# Side-chain changes in a nanobody designed against Immunity protein 50

Target, Immunity protein 50 from Enterobacterales: MNIIDAIDSNLFLKELFPLGLTEDVFLGQIGFDVEGRISLNIHTKQRPEKEIVKWGVWGKDYDVIVIKLLGRGGKSVNIKNLKNINYSPLFIAQHNDGYIIKQVSDSWSVEFDFDIMIFQRCNVYIDGGDDPAL

Starting nanobody (VHH): QVQLQESGGGLVQAGGSLRLSCAASGNIFSKNAFGWYRQAPGKEREFVAGINSYGVTIYADSVKGRFTISRDNAKNTVYLQMNSLKPEDTAVYYCAVHRSGSFVFVSSADYWGQGTQVTVSS

Modelled complex:
């Protein structure tokens, strides 16, 4: 029912976000290597449903969760104006044996496919003092 | 309860066009994502096109440039304009509504229409 179901090794993510990622997200990094692997960092300001003691208090010690993912089987990547990427709705569709992810805003777009996306870890931080550069 | 009704299917010669409609009844609409899917005999149901609540579209590679999904939230209707049809497009076409405005998965569809047959003759 949600994007987290498209991610392998997702038990921890399902505990954090049982209804999935329902808010705008920021694709903080998209990387490719010569072995056909994809790296993807998804930043969310969505409050998790589960308390994680080592992260501290939501809203005080952290208010952004970074979900770090590794993927494989990407065949194409289409990116326009990457430096303008920002928080936006994430659209995902299941196609063939994999998925297509797309994010679009006024002046930028990202679209790519993958066969498998595997959860690695989360990092957290406070966004309250930062204004994103262009 | 939500119901989806497809219409606009039929028999058409290769190279022709059809426009499918999916009318939704009940309180579904501007917050939902919609998908068109198809199933040919002996094959699994496959994704064709999706449209999210913001109007952003995704297409299967096999239909990019030929098919266009659109939505009219005032009429609670989703359309699939199919141009340059090929015999390989022959299938039962289904529309589906997804509770999330951002996800179109075959397994995550909340409601399905009954389907409309599209047959493309060579």
């Amino acid at each position: 029912m949600n994007i987290i179901d498209a991610i392998d090794s997702n038990l921890f993510l399902k505990e954090l976000f049982p209804l999935g990622l329902t808010e705008d997200v920021f694709l903080g990094q998209i990387g490719f290597d010569v072995e056909g692997r994809i790296s993807l960092n998804i930043h969310t300001k969505q409050r998790p449903e589960k308390e994680i003691v080592k992260w501290g208090v939501w809203g005080k010690d952290y208010d952004v969760i970074v979900i770090k993912l590794l993927g494989r089987g990407g065949k194409s990547v289409n990116i326009k104006n990457l430096k303008n990427i920002n928080y936006s709705p994430l659209f995902i569709a299941q196609h063939n044996d994999g998925y297509i992810i797309k994010q679009v805003s006024d002046s930028w777009s990202v679209e790519f496919d993958f066969d498998i996306m595997i959860f690695q870890r989360c990092n957290v931080y406070i966004d309250g003092g930062d204004d994103p550069a262009l | 309860q939500v119901q989806l009704q497809e219409s606009g299917g039929g028999l058409v010669q290769a190279g022709g066009s059809l426009r499918l409609s999916c009318a939704a009844s009940g309180n579904i609409f501007s917050k939902n994502a919609f998908g068109w899917y198809r199933q040919a005999p002996g094959k699994e149901r496959e994704f064709v096109a999706g449209i999210n609540s913001y109007g952003v579209t995704i297409y299967a590679d096999s239909v990019k440039g030929r098919f266009t999904i659109s939505r009219d939230n005032a009429k609670n209707t989703v359309y699939l304009q199919m141009n340059s049809l090929k015999p390989e497009d022959t299938a039962v076409y289904y529309c589906a509504v997804h509770r999330s405005g951002s996800f179109v998965f075959v397994s995550s569809a909340d409601y399905w229409g009954q389907g409309t047959q599209v047959t493309v003759s060579s």

The site centred on a target strand running from F91 to H95, with nearby Y99, I100 and K102 and the target's N-terminus. The binder's CDR2 lay over target F91, its CDR3 formed backbone hydrogen bonds with target I92 and Q94, and its framework reached target H95 and E111. Residues are numbered sequentially along each chain, not by an antibody scheme.

All structures and binding outcomes were computed, not measured. Each variant was compared with its parent, the best design at that point.

## S102T

Binder S102, in CDR3, formed hydrogen bonds with the backbone of target L90 and I92. As a result of S102T, much of the predicted affinity was lost. The variant could not be placed reliably on the target, so contacts did not explain the cost of one added methyl group.

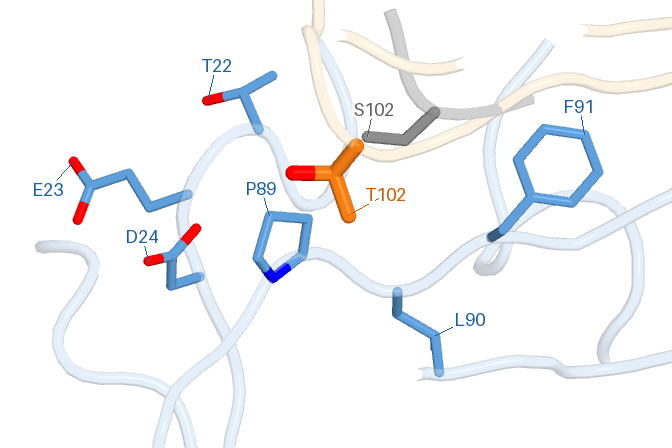
S102T near target P89, L90 and F91, with the old side chain gray, the new one orange and target residues blue. Throughout, dashed lines are the polar contacts of just the one model drawn; the text goes by what most predictions agree on, which may be fewer bonds.

## S102T/V104L

The same change was paired with one at binder V104, which rested against target F91 and made backbone hydrogen bonds with I92 and Q94. Given both, the binder was predicted to bind better, and this variant became the parent.

L104 kept those contacts and also reached target A93, while binder A33 met F91. T102 retained only the bond to I92. Since S102T alone fared poorly, the longer leucine probably supplied the gain by covering more of the strand. Whether threonine helped alongside it remained unknown.

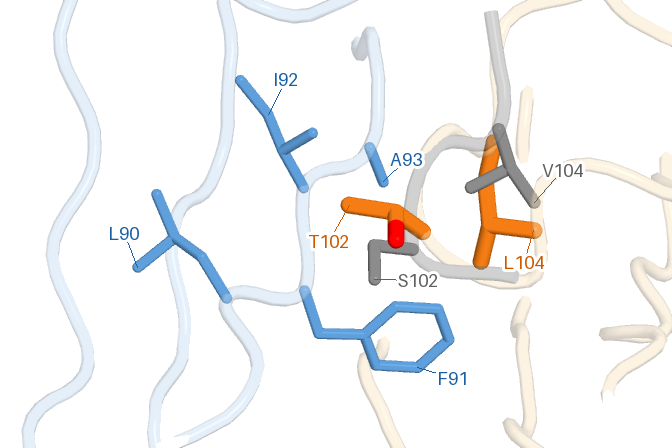
S102T/V104L beside target L90, F91, I92 and A93.

## Y54D

Binder Y54, in CDR2, leaned against target P89. The Y54D variant was predicted to be about as able to bind as the parent and was not kept. Aspartate made no consistent contact, and binder I58 drew away from target I92 and K102, suggesting that the tyrosine contact contributed little.

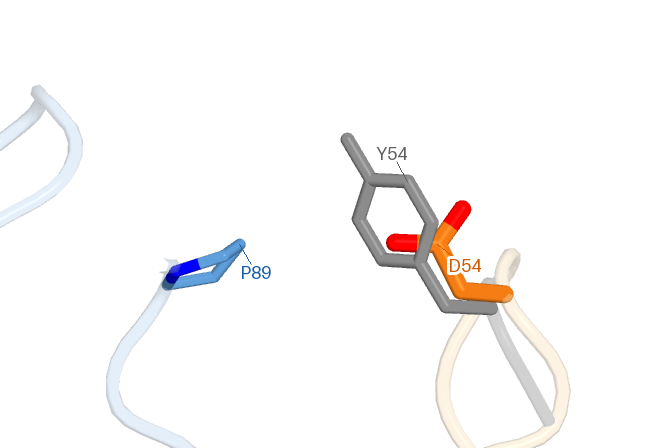
Y54D beside target P89.

## F103M/F105L

In CDR3, F103 touched target N2, I3 and I92, while F105 touched target M1, I92, A93, Q94 and Y99. When F103M/F105L was introduced, modelled binding was greatly weakened.

M103 kept the same partners, but L105 retained only Q94 and Y99, and binder A33 left target F91. Loss of the broad ring at 105 was the likelier cause, although neither change was tested alone.

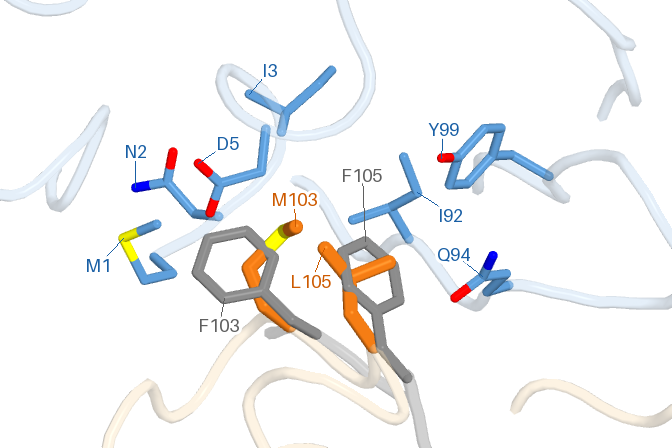
F103M/F105L among target M1, N2, I3, I92, Q94 and Y99.

## I51Y/Y54N

Binder I51 only grazed target F91, and Y54 lay against target P89. With I51Y/Y54N, predicted affinity fell sharply, and no dependable binding arrangement emerged. Because position 54 had tolerated aspartate, the bulky tyrosine at 51 was the stronger suspect, perhaps through distortion of CDR2.

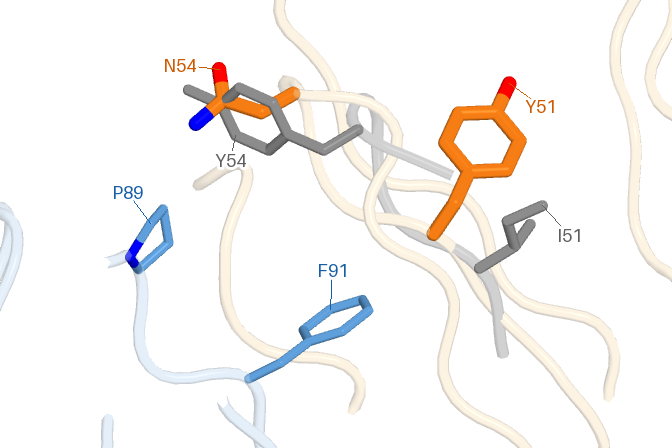
I51Y/Y54N near target P89 and F91.

## L104A

Binder L104 covered target F91 and A93 while its backbone paired with the strand. With alanine there, the binder was expected to bind far worse, and its position on the target became uncertain. Alanine can form the same backbone bonds, so the loss probably reflected the missing nonpolar bulk.

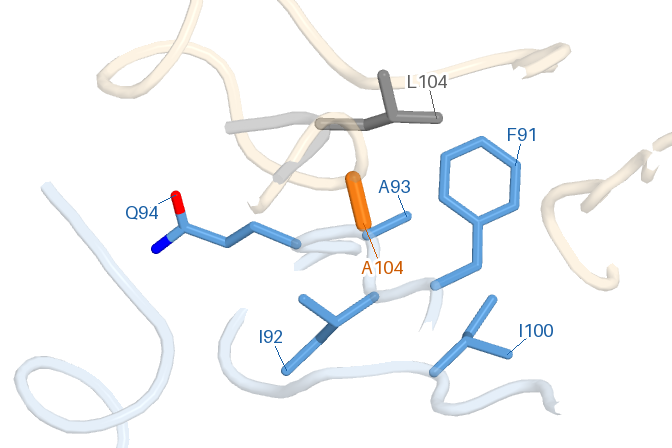
L104A laid onto the parent's pose, with target F91, I92, A93 and Q94.

## N52D

Binder N52, in CDR2, sat against target F91. The N52D variant was predicted to be much less able to bind.

D52 still touched F91, as binder T102 now did, but binder A33 lost F91 and binder I58 lost I92. Aspartate closely matches asparagine in size, so the likely penalty was a negative charge partly shielded from water by an aromatic ring.

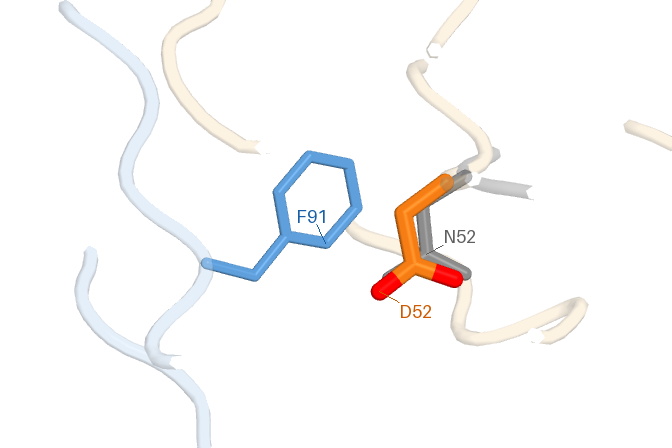
N52D beside target F91.

## T102F

Binder T102 held target I92 through a backbone hydrogen bond. When T102F was introduced, computed binding was weakened. The bond survived, and the ring added contacts with target T22, E23 and P89. These gains did not explain the decline, though a partly polar, acidic patch may be a poor match for phenylalanine.

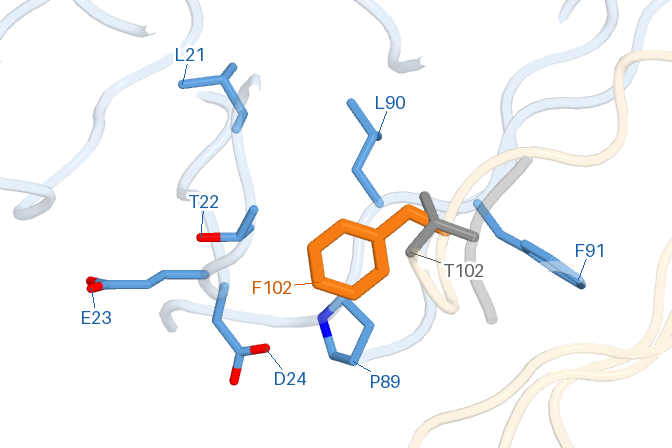
T102F near target T22, E23 and P89.

## Y54L

This change replaced the binder tyrosine lying against target P89 with a smaller, nonpolar residue. Predicted affinity was essentially neither gained nor lost, and the parent was retained. Leucine only brushed P89, again suggesting that little depended on this contact.

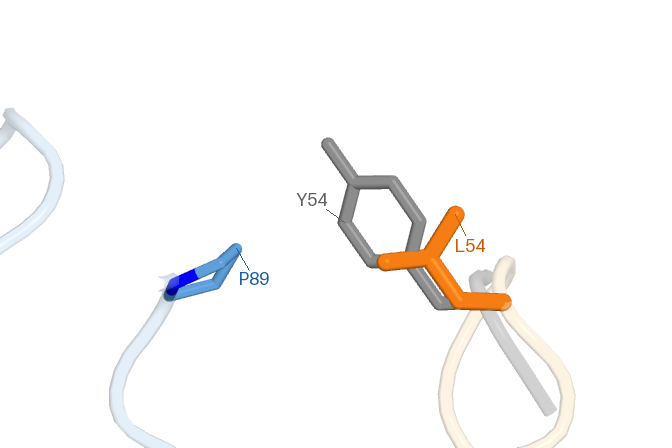
Y54L beside target P89.

## L104Q

Binder L104, in contact with target F91 and A93, was exchanged for a polar residue of similar size. Given L104Q, the binder was predicted to bind far worse, and no reliable complex was obtained. Together with L104A, this suggested that the position needed nonpolar character as well as bulk.

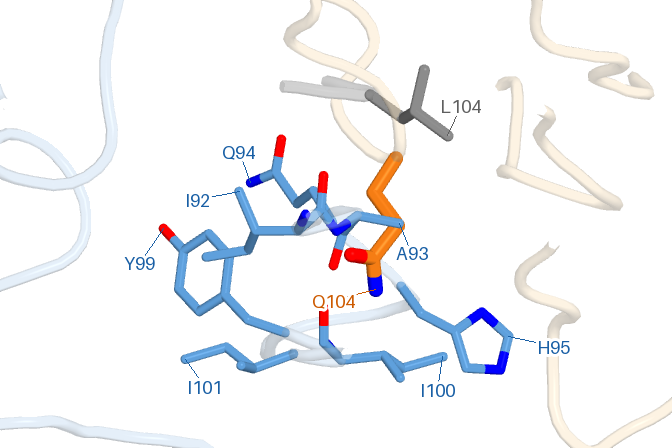
L104Q laid onto the parent's pose, with target A93, Q94, H95 and I100.

## F103A

Binder F103 lay against target N2, I3 and I92. The F103A variant was predicted to be better able to bind and became the parent, carrying S102T/V104L with it.

Alanine touched only N2, so added contact could not account for the gain. The large ring may have crowded the target's N-terminus or constrained how CDR3 met the strand.

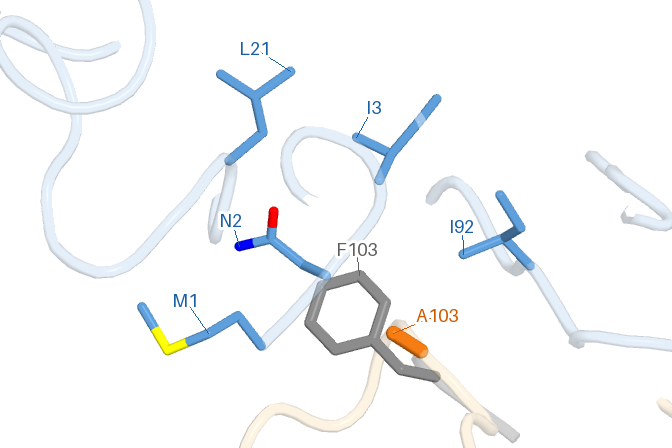
F103A near target M1, N2, I3 and I92.

## T57Y/L104I

Binder T57 made a backbone hydrogen bond to target K102, and L104 covered target F91 and A93. When T57Y/L104I was introduced, predicted binding was severely weakened, leaving no trustworthy structure. Isoleucine branches closer to the backbone than leucine and may have fitted poorly, but the bulky tyrosine could also have been responsible.

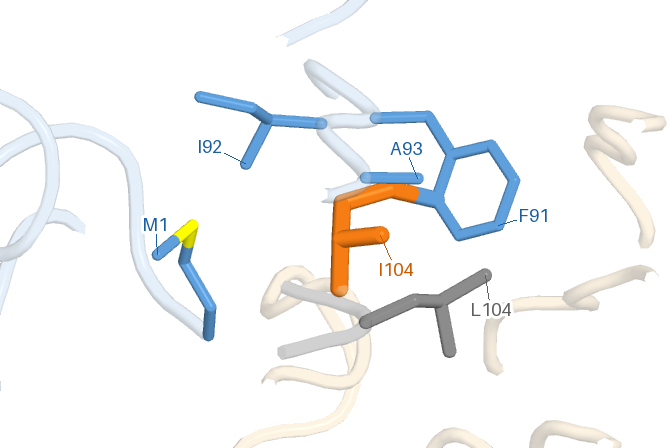
L104I near target F91, I92 and A93.

## I58V/V106T

Binder I58 spanned target F91, I92, A93, I100 and K102, whereas V106 only skimmed target Q94. As a result of I58V/V106T, predicted affinity dropped steeply, and the binder's placement was unresolved. Shortening the well-surrounded I58 may have left a gap, though its effect was not separated from that of added polarity at 106.

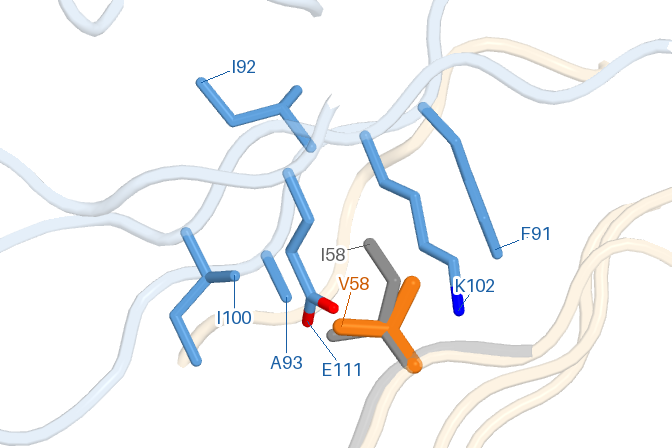
I58V laid onto the parent's pose, with target F91, A93, I100 and K102.

## L104V/F105L

Binder L104 met target F91 and A93, and F105 now touched target N2, D5, I92, A93, Q94 and Y99. With both side chains made smaller, the binder was expected to bind far worse. No convincing complex emerged. Each new residue had already appeared in a poorly performing variant, so either could have weakened the hold on the strand.

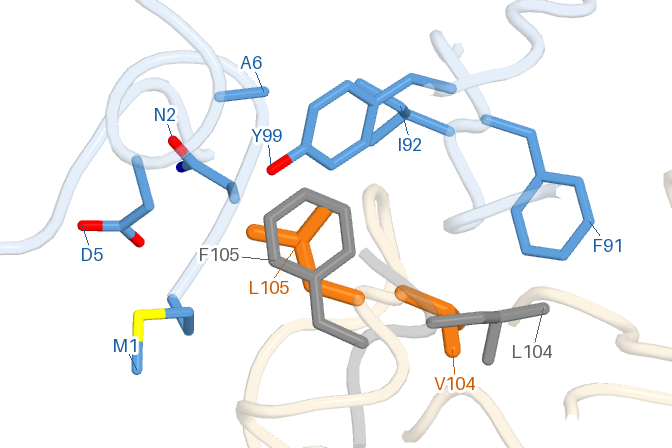
L104V/F105L among target N2, D5, F91, I92 and Y99.

## N52F

Binder N52 presented a polar amide to target F91. The N52F variant was predicted to be better able to bind and became the parent.

F52 touched target F91 and I92. Binder Y54 and T102 also met F91, and binder F47 gained target H95. In exchange, binder A33 left F91, I58 left I92, and D61 lost its hydrogen bond to H95. Given the opposite result with aspartate, F91 appeared to favor a nonpolar, aromatic neighbour.

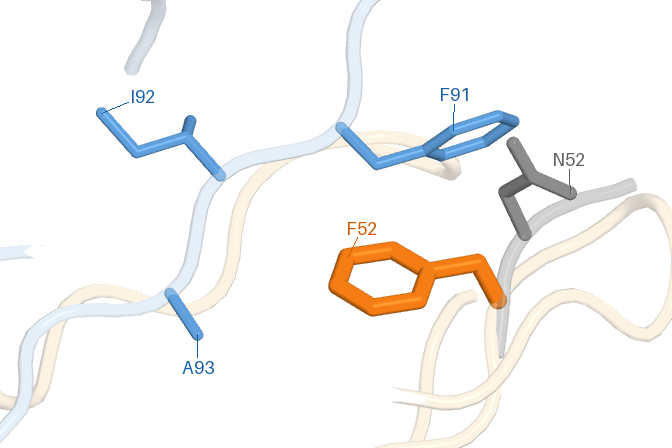
N52F beside target F91, I92 and A93.

## G101R

Binder G101, in CDR3, made only glancing contact with target F91. When G101R was introduced, modelled binding was left essentially unchanged, and the change was not kept. Arginine was just as peripheral, probably leaving its charge in solvent. Elsewhere, binder F105 gained target Q94 and binder F52 lost target I92.

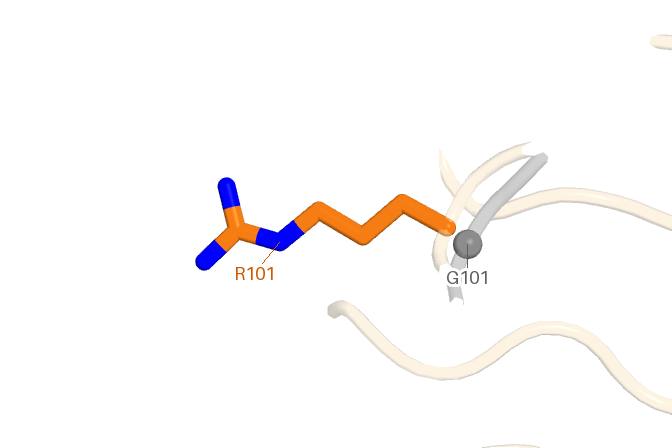
G101R, with no target residue close enough to be drawn.

## N52F/S102T/F103A/V104L

The best design carried these four changes. It had a confidently modelled interface and was predicted to bind far better than the starting nanobody.

Final sequence: QVQLQESGGGLVQAGGSLRLSCAASGNIFSKNAFGWYRQAPGKEREFVAGIFSYGVTIYADSVKGRFTISRDNAKNTVYLQMNSLKPEDTAVYYCAVHRSGTALFVSSADYWGQGTQVTVSS

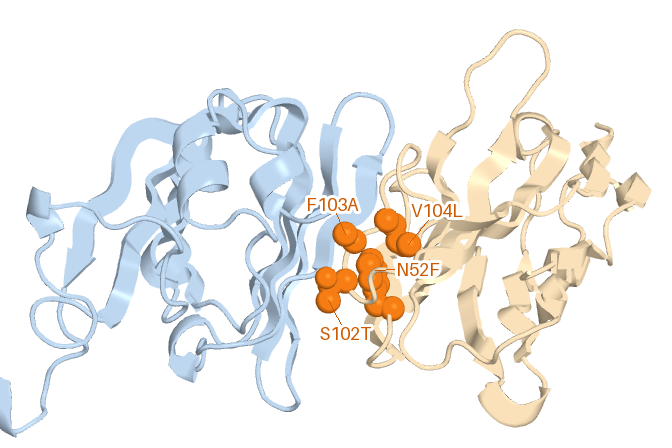
The final complex, with the target pale blue, the binder pale orange and the changed side chains as orange spheres.

The predictions favored a binder that paired its CDR3 backbone with target I92 and Q94 and covered target F91 and A93 with nonpolar side chains. The clearest preferences were for leucine at binder position 104 and phenylalanine at 52. Alanine suited 103 better than phenylalanine, and threonine at 102 was acceptable alongside L104. Binder I58 and F105 made broad contacts and appeared worth preserving, although each was changed only in combination.

The predictions disfavored a small or polar residue at 104, a negative charge at 52 and a bulky ring at 102. Positions 54 and 101 tolerated the single changes tried, but gained nothing from them.